Researcher: The target is a YbjN domain-containing protein from Bacteroidota: MKKYILVPILLLVMGSVFAQTKPKPTVKKAVPELQKLFTGSGLPYKMVNDSVAVIPYEGENIASYQVIVQKISDLYIVYTNLTEALPGKIDDTKYKFLLQQNDYFDVVKIGMSADDNTVYVRADVYKAGITTALLARIIKQVANVTNIIGGDLK

The starting nanobody, numbered sequentially rather than by an antibody scheme, is: EVQLVESGGGLVQPGGSLRLSCAASGRTSGLLSMGWFRQAPGQEREFVALILWLVGVADYSDSAKGRFTISRDNAKNTVYLQMNSLKPEDTGVYFCAATDEDFGDNSYWGQGTQVTVSS

Structure prediction before any mutation:
């Protein structure tokens, strides 16, 4: 049984809800800043919370995976968990190959968590100046690179 | 279900340091972020720091920037908050929080650890 979600406080300003002891007037919940960027995008997104969205993908080389978009600080971090998408296919014999692939892809990078060697495909985008079209393009680029690498590692 | 257990709180003099830990257990696959909030008596709970679980990007409140550092150890499902240059206004109960990828109620909270900064 899951507890209530309170992580939205991370990037949400529902500050008027917390500022005073008197009852807050009933207000329609504002559409989260991140969610507004998906309007008109055509992507089948789902909001996990106000700062996190998930977009499912099916590719020729990786049947099922998802792109995660996380709003943090002044960035949108757009990424996939490649290790999870290709269970058992990534070990230390693949790291040089994966690093070299960054020479072929614009904007998108393949990286590895220093902590546990989980491999990701990632792009960071500044919030300033972002548009629905740019975010959608970045999401599709991250998804495409993920699927290409999936083919290369089969 | 995820359980969060904080530790490392205590009494410290102004200018001192503390390191908080928060260990996650239970069904921890799918964690997206972990972070710290604090609450002084009679005050609302306020954001302190957050770290994204896979990619390691961190964010801080204005009051924490430059003094506090959040880090993670994914193998231990643990997040740390290194607090330096502590001030009396940092006094409060520090709560660990986590988000996972399930839709709906996907936040978890620990029970908190007391931090007291006073002479």
């Amino acid at each position: 049984m899951k507890k209530y979600i309170l992580v939205p406080i991370l990037l949400l300003v529902m500050g008027s809800v917390f500022a005073q002891t008197k009852p807050k007037p009933t207000v329609k919940k504002a559409v989260p800043e991140l969610q507004k960027l998906f309007t008109g995008s055509g992507l089948p997104y789902k909001m996990v919370n106000d700062s996190v969205a998930v977009i499912p993908y099916e590719g020729e080389n990786i049947a099922s995976y998802q792109v995660i978009v996380q709003k943090i600080s002044d960035l949108y971090i757009v990424y996939t968990n490649l290790t999870e998408a290709l269970p058992g296919k990534i070990d230390d014999t693949k790291y040089k190959f994966l690093l070299q692939q960054n020479d072929y892809f614009d904007v998108v990078k393949i990286g590895m968590s220093a902590d546990d060697n989980t491999v990701y495909v990632r792009a960071d985008v500044y919030k300033a100046g972002i548009t629905t079209a740019l975010l959608a393009r970045i999401i599709k680029q991250v998804a495409n690179v993920t699927n290409i690498i999936g083919g290369d590692l089969k | 279900e995820v359980q969060l257990v904080e530790s490392g709180g205590g009494l410290v003099q102004p200018g001192g340091s503390l390191r908080l830990s928060c260990a996650a257990s239970g069904r921890t696959s799918g964690l997206l972020s972990m972070g710290w909030f604090r609450q002084a008596p009679g005050q609302e709970r306020e954001f302190v720091a957050l770290i994204l679980w896979l990619v390691g990007v961190a964010d801080y409140s204005d009051s924490a920037k430059g003094r506090f550092t959040i880090s993670r150890d994914n193998a231990k499902n643990t997040v740390y908050l290194q607090m330096n240059s502590l001030k009396p206004e940092d006094t409060g109960v520090y709560f660990c929080a986590a988000t996972d990828e399930d839709f709906g109620d996907n936040s978890y909270w620990g029970q908190g650890t007391q931090v007291t900064v006073s002479s």

Modeller: All structures and outcomes here are computed predictions, plausible but untested by experiment.

Researcher: The first trial combines V57E in CDR2 with N106Y in CDR3. Val57 rests on target Ile72, and Asn106 grazes target Val48. What happens?

Modeller: Predicted affinity falls sharply, and no reliable pose emerges. A charge beside greasy Ile72 may be costly, though the bulky tyrosine could also be responsible.

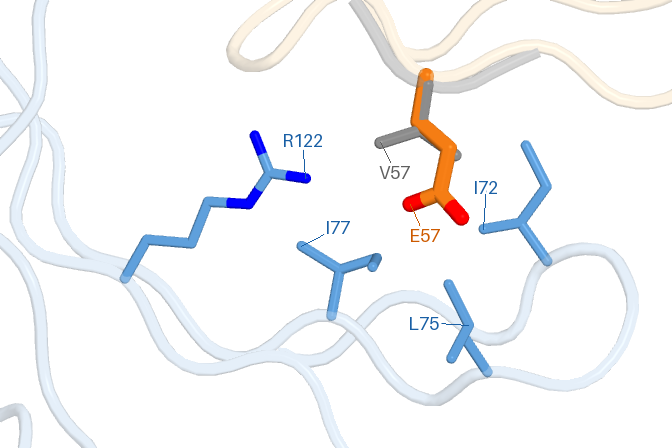
V57E overlaid on the earlier pose near target Ile72 and Ile77, with the old side chain gray, the new orange and target residues blue. Dashes in these pictures mark polar contacts in a single prediction; only those that persist from model to model count as bonds in the text.

Researcher: What about L52N with D105S? Leu52 in CDR2 contacts target Gln70, Ile72 and Ile77, while Asp105 in CDR3 touches target Tyr4.

Modeller: Predicted affinity holds steady, so the start remains the incumbent. Asn52 hydrogen-bonds to target Gln70 and Tyr79, and Ser105 pairs backbones with target Val48. These gains may just offset lost hydrophobic packing.

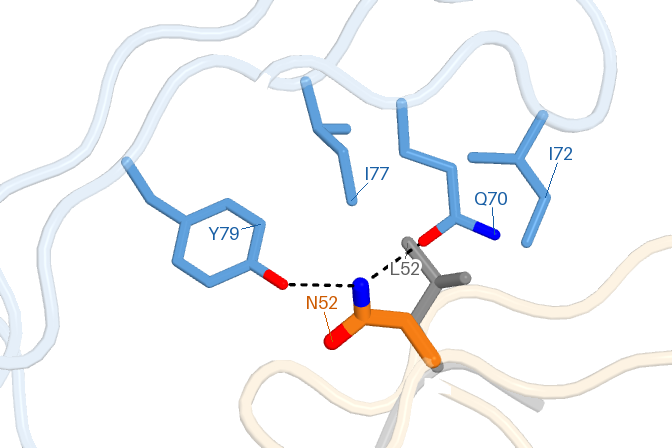
L52N beside target Gln70, Ile72, Ile77 and Tyr79.

Researcher: And L32Q? This CDR1 leucine lies against target Val48 and Ile68.

Modeller: It is predicted to weaken binding greatly, leaving no dependable pose. Glutamine's amide probably gives up water without finding partners on that hydrophobic patch.

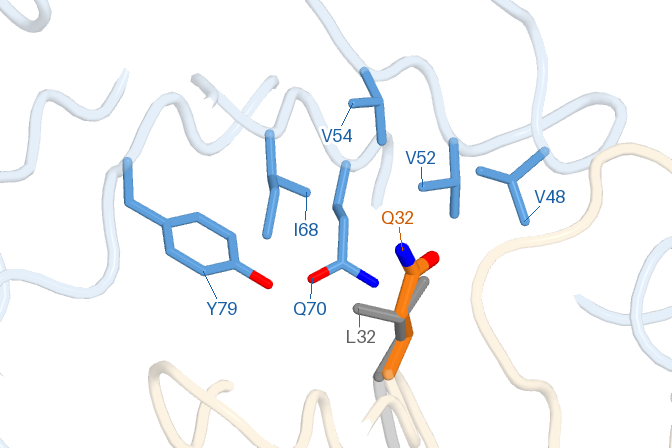
L32Q overlaid on the earlier pose near target Val48 and Ile68.

Researcher: How does V57I do, enlarging the valine that meets target Ile72?

Modeller: Predicted affinity is about the same. The pose shifts and Ile57 also reaches target Ile77, but extra bulk here seems to buy nothing.

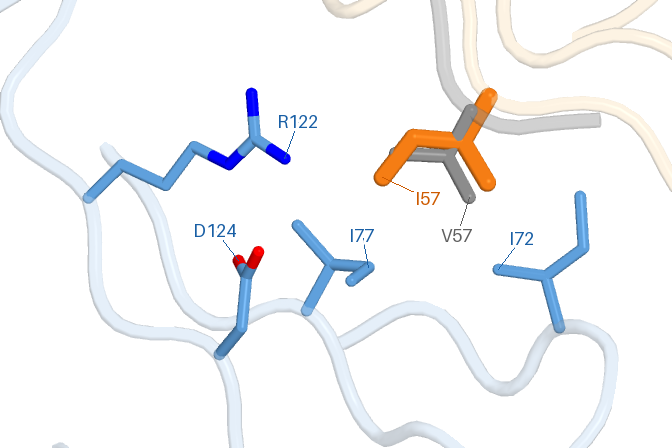
V57I beside target Ile72 and Ile77.

Researcher: Y108H changes a CDR3 tyrosine with no stable target contact. Does it matter?

Modeller: The predicted strength of binding is unchanged. Although the pose moves, histidine finds no lasting partner either, which likely explains the indifference.

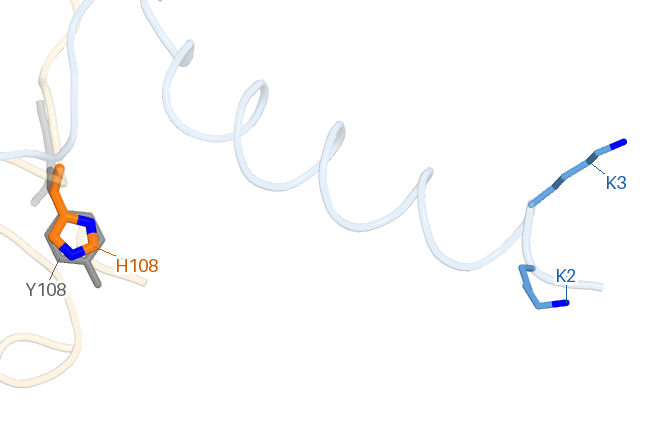
Y108H with target Lys2 and Lys3.

Researcher: Next come A98P and S107R, at two CDR3 positions that make no consistent target contact.

Modeller: The pair is predicted to weaken binding severely, with no trustworthy pose. Contacts don't explain this. Proline might distort the base of the loop, but arginine's part can't be separated.

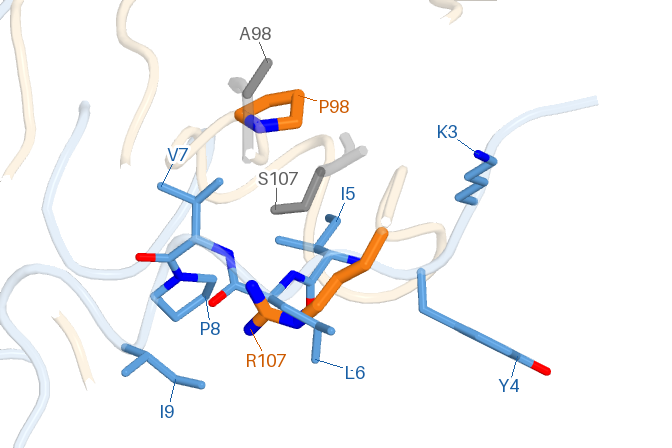
A98P and S107R overlaid on the earlier pose near target residues Lys3 to Ile9.

Researcher: What does A58E do? Ala58 in CDR2 only brushes target Ile72.

Modeller: It leaves predicted affinity much as it is. Glutamate touches Ile72 just as lightly, so its charge probably stays in water.

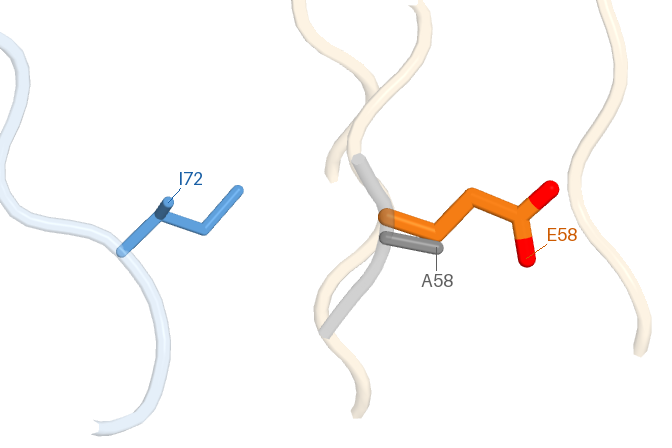
A58E near target Ile72.

Researcher: How about L54I? Leu54 in CDR2 sits on target Tyr79, Asn81, Thr118 and Tyr120.

Modeller: Predicted affinity rises, making this the incumbent. Ile54 retains only Tyr79 and Asn81, but the pose shifts and binder Glu101 gains a backbone hydrogen bond to target Lys46. Branching nearer the backbone may let the nanobody settle better against the sheet.

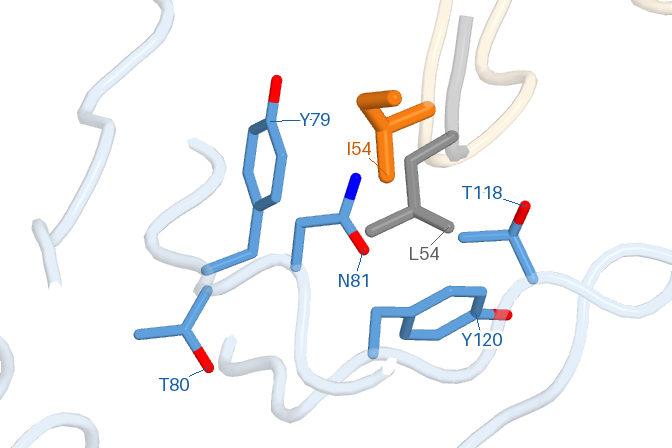
L54I beside target Tyr79, Asn81, Thr118 and Tyr120.

Researcher: In this incumbent, Asp105 forms a salt bridge with target Lys2. What does D105N do?

Modeller: There is no real change in predicted affinity, and the incumbent stays. The pose shifts and Asn105 holds no steady contact, suggesting that the salt bridge is worth little.

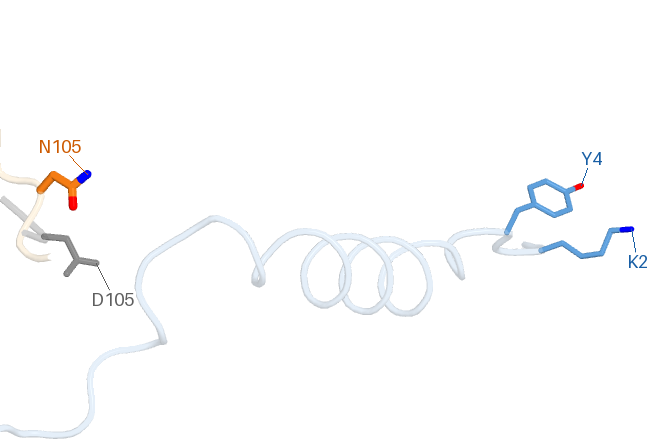
D105N near target Lys2 and Tyr4.

Researcher: Take I54T, T99D and D105V together. Ile54 contacts target Tyr79 and Asn81, Thr99 in CDR3 hydrogen-bonds to target Asn49, and Asp105 pairs with target Lys2.

Modeller: Predicted affinity falls a long way. Thr54 adds a hydrogen bond to Asn81 and Asp99 keeps the one to Asn49, but Val105 makes only glancing contacts. In the shifted pose, binder Arg72 gains a salt bridge with target Asp115, while binder Glu101 loses its bond to target Gln66. The new polar contacts may not repay their loss of water, though no single mutation can be blamed.

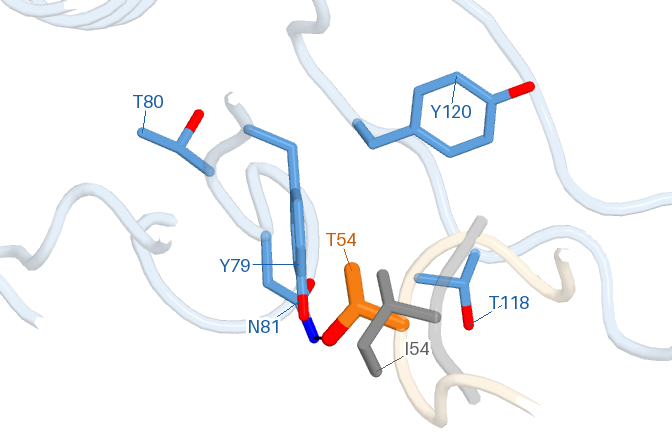
I54T beside target Tyr79 and Asn81.

Researcher: And G104T, where the CDR3 glycine skims target Val48?

Modeller: Predicted affinity stays level. With a shift in pose, threonine brushes target Lys46 through Asn49, apparently too loosely to help.

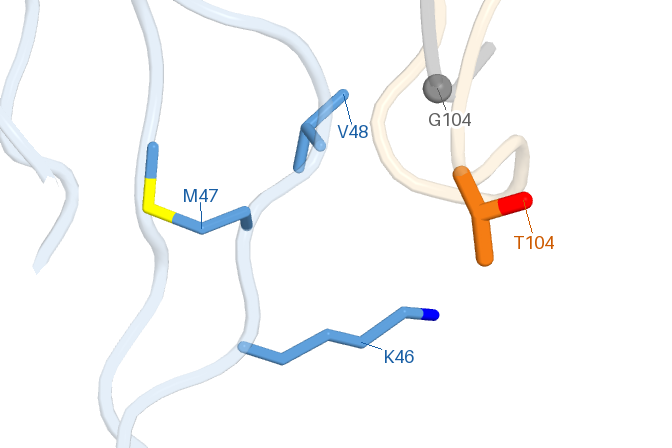
G104T near target Lys46, Met47 and Val48.

Researcher: What of S33G, E101R and D105G? Ser33 in CDR1 grazes target Gln70. Glu101 in CDR3 bonds to target Lys46 and Gln66 but lies near the like-charged target Glu84. Asp105 still meets target Lys2.

Modeller: Together they are predicted to weaken binding drastically, and no convincing pose remains. Arginine might seem to suit Glu84, but it may be too long, or the two glycines may loosen the loops.

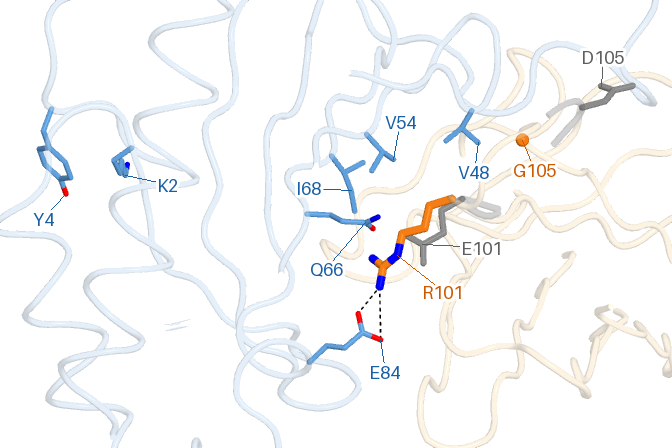
E101R and D105G overlaid on the earlier pose near target Lys2, Gln66 and Glu84.

Researcher: Now consider L31I, E101I and D105N. Leu31 in CDR1 has no steady target contact, and Glu101 and Asp105 have the partners just described.

Modeller: This set is predicted to strengthen binding, and all three mutations enter the incumbent. Ile101 packs against target Val54, Asn105 forms a backbone-to-backbone hydrogen bond with target Val48, and Ile31 stays out of contact. Replacing a charge near Glu84 with hydrophobic packing is a plausible cause. D105N alone is neutral, but E101I is never isolated.

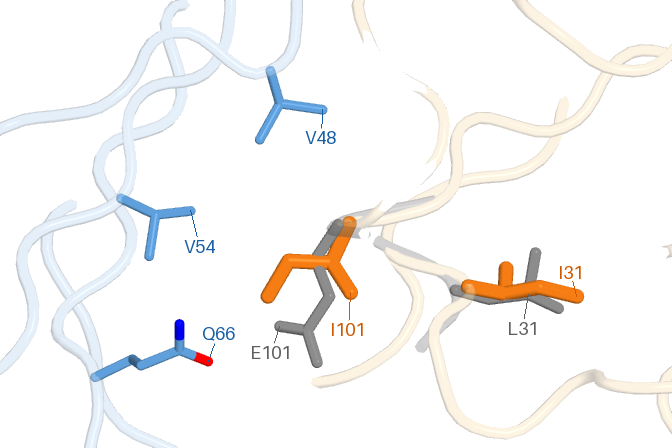
E101I and L31I with target Val48, Val54 and Gln66.

Researcher: What about V57A with G104T? Val57 now lies on target Ile72 and Ile77, and Gly104 lightly touches target Val48 and Asn49.

Modeller: Predicted affinity rises, and both are carried forward. Thr104 packs on Val48, while Ala57 merely grazes target Ile72, Ile77 and Arg122. The remodelled CDR3 may now position threonine better than in its neutral solo trial, or alanine may ease the fit of CDR2.

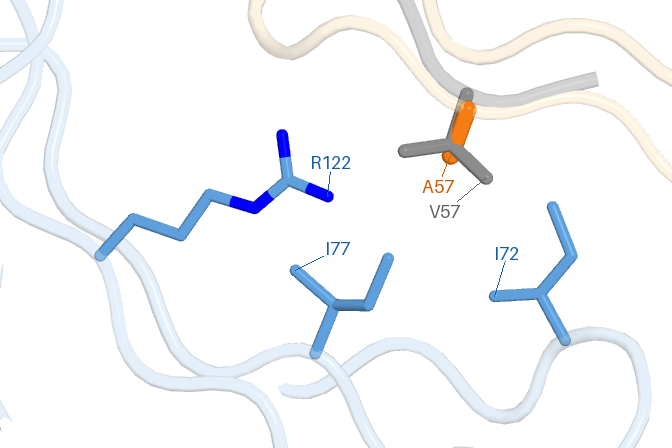
V57A beside target Ile72, Ile77 and Arg122.

Researcher: V55Q, G56D and D59S all lie in CDR2. Val55 nestles against target Tyr79, Tyr120 and Arg122, and Gly56 skims that arginine. Asp59 contacts target Ile72 and hydrogen-bonds to the backbone of target Ser73.

Modeller: Predicted affinity falls steeply, with no credible pose. The mutations probably disturb hydrophobic packing, a flexible turn and a polar anchor at once, so their shares are unclear.

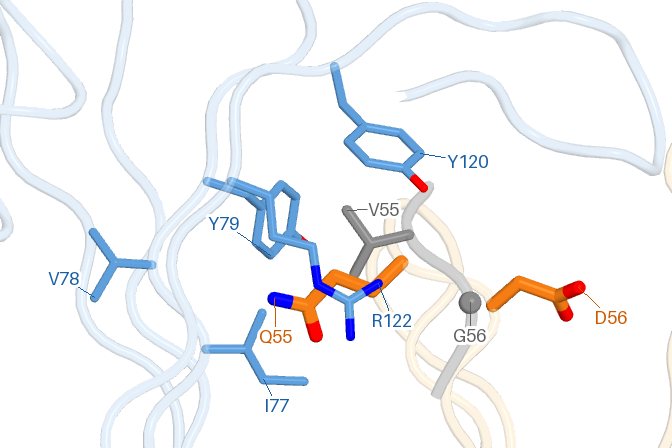
V55Q and G56D overlaid on the earlier pose near target Tyr79, Tyr120 and Arg122.

Researcher: And V55P with T99N? Val55 has those same partners, and Thr99 now just brushes target Val48 and Asn49.

Modeller: They are predicted to weaken binding markedly, again without a reliable pose. Proline could bend CDR2 away from the tyrosines. Both trials replacing Val55 fare badly, which hints at its importance, although each includes other mutations.

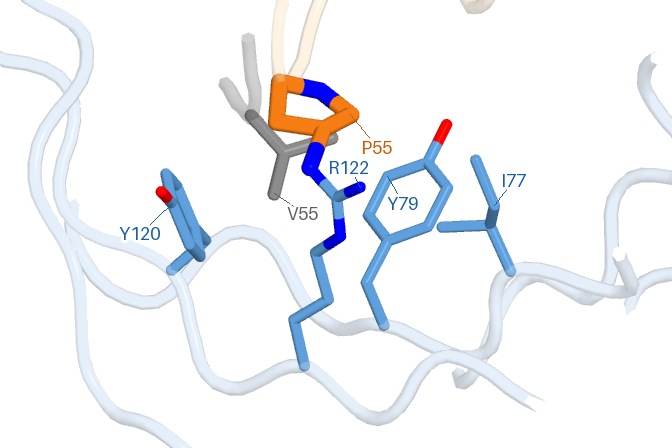
V55P overlaid on the earlier pose near target Tyr79, Tyr120 and Arg122.

Researcher: How do D59L, F103Q and N105F fare? Asp59 holds target Ile72 and Ser73, Phe103 in CDR3 grazes target Val48, and Asn105 pairs with that valine's backbone.

Modeller: Predicted affinity falls heavily, and the nanobody docks differently. Phe105 occupies target Tyr79, Tyr120 and Arg122, previously the partners of binder Val55. Leu59 drifts toward target Glu84, and Gln103 has no stable contact. Losing the Ser73 bond while offering the tyrosines a rival aromatic may favor a poorer arrangement.

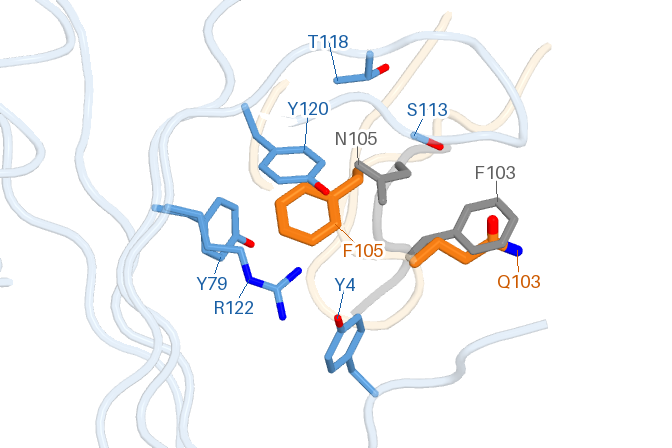
N105F and F103Q, with the old binder overlaid on the new pose, near target Tyr79, Tyr120 and Arg122.

Researcher: Which design comes out best overall?

Modeller: The incumbent carrying L31I, L54I, V57A, E101I, G104T and D105N. It has a confidently modelled interface and far higher predicted affinity than the start. Its sequence is: EVQLVESGGGLVQPGGSLRLSCAASGRTSGILSMGWFRQAPGQEREFVALILWIVGAADYSDSAKGRFTISRDNAKNTVYLQMNSLKPEDTGVYFCAATDIDFTNNSYWGQGTQVTVSS

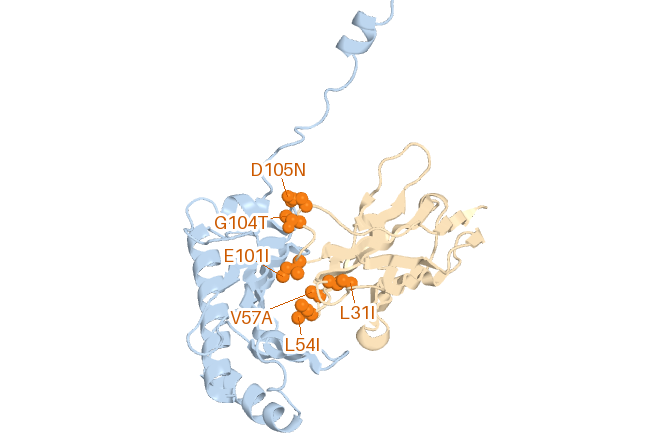
The final complex, with the target pale blue, the binder pale orange and side chains that differ from the start as orange spheres.

Researcher: What does this target want from a binder?

Modeller: The predictions favor compact hydrophobic side chains against its strands. In CDR2, that means Ile54 on target Tyr79 and Asn81, and Val55 against target Tyr79, Tyr120 and Arg122. Leu52 covers target Gln70 and Ile72, though asparagine appears tolerable, and position 57 can be small. In CDR3, they favor Ile101 on target Val54 and Thr104 on target Val48, with backbone hydrogen bonds from binder positions 101 and 105 to target Lys46 and Val48.

Polar anchors complete the interface: binder Asp59 to target Ser73, and framework Arg72 and Asn74 to target Ser113, Asp115 and Asp116. The salt bridge to target Lys2 looks dispensable.

The clearest thing to avoid is glutamine in place of binder Leu32. With less certainty, because the mutations come in groups, the predictions disfavor replacing Val55 or Asp59, a charge at 57, prolines or extra glycines in the loops, and a large aromatic at 105.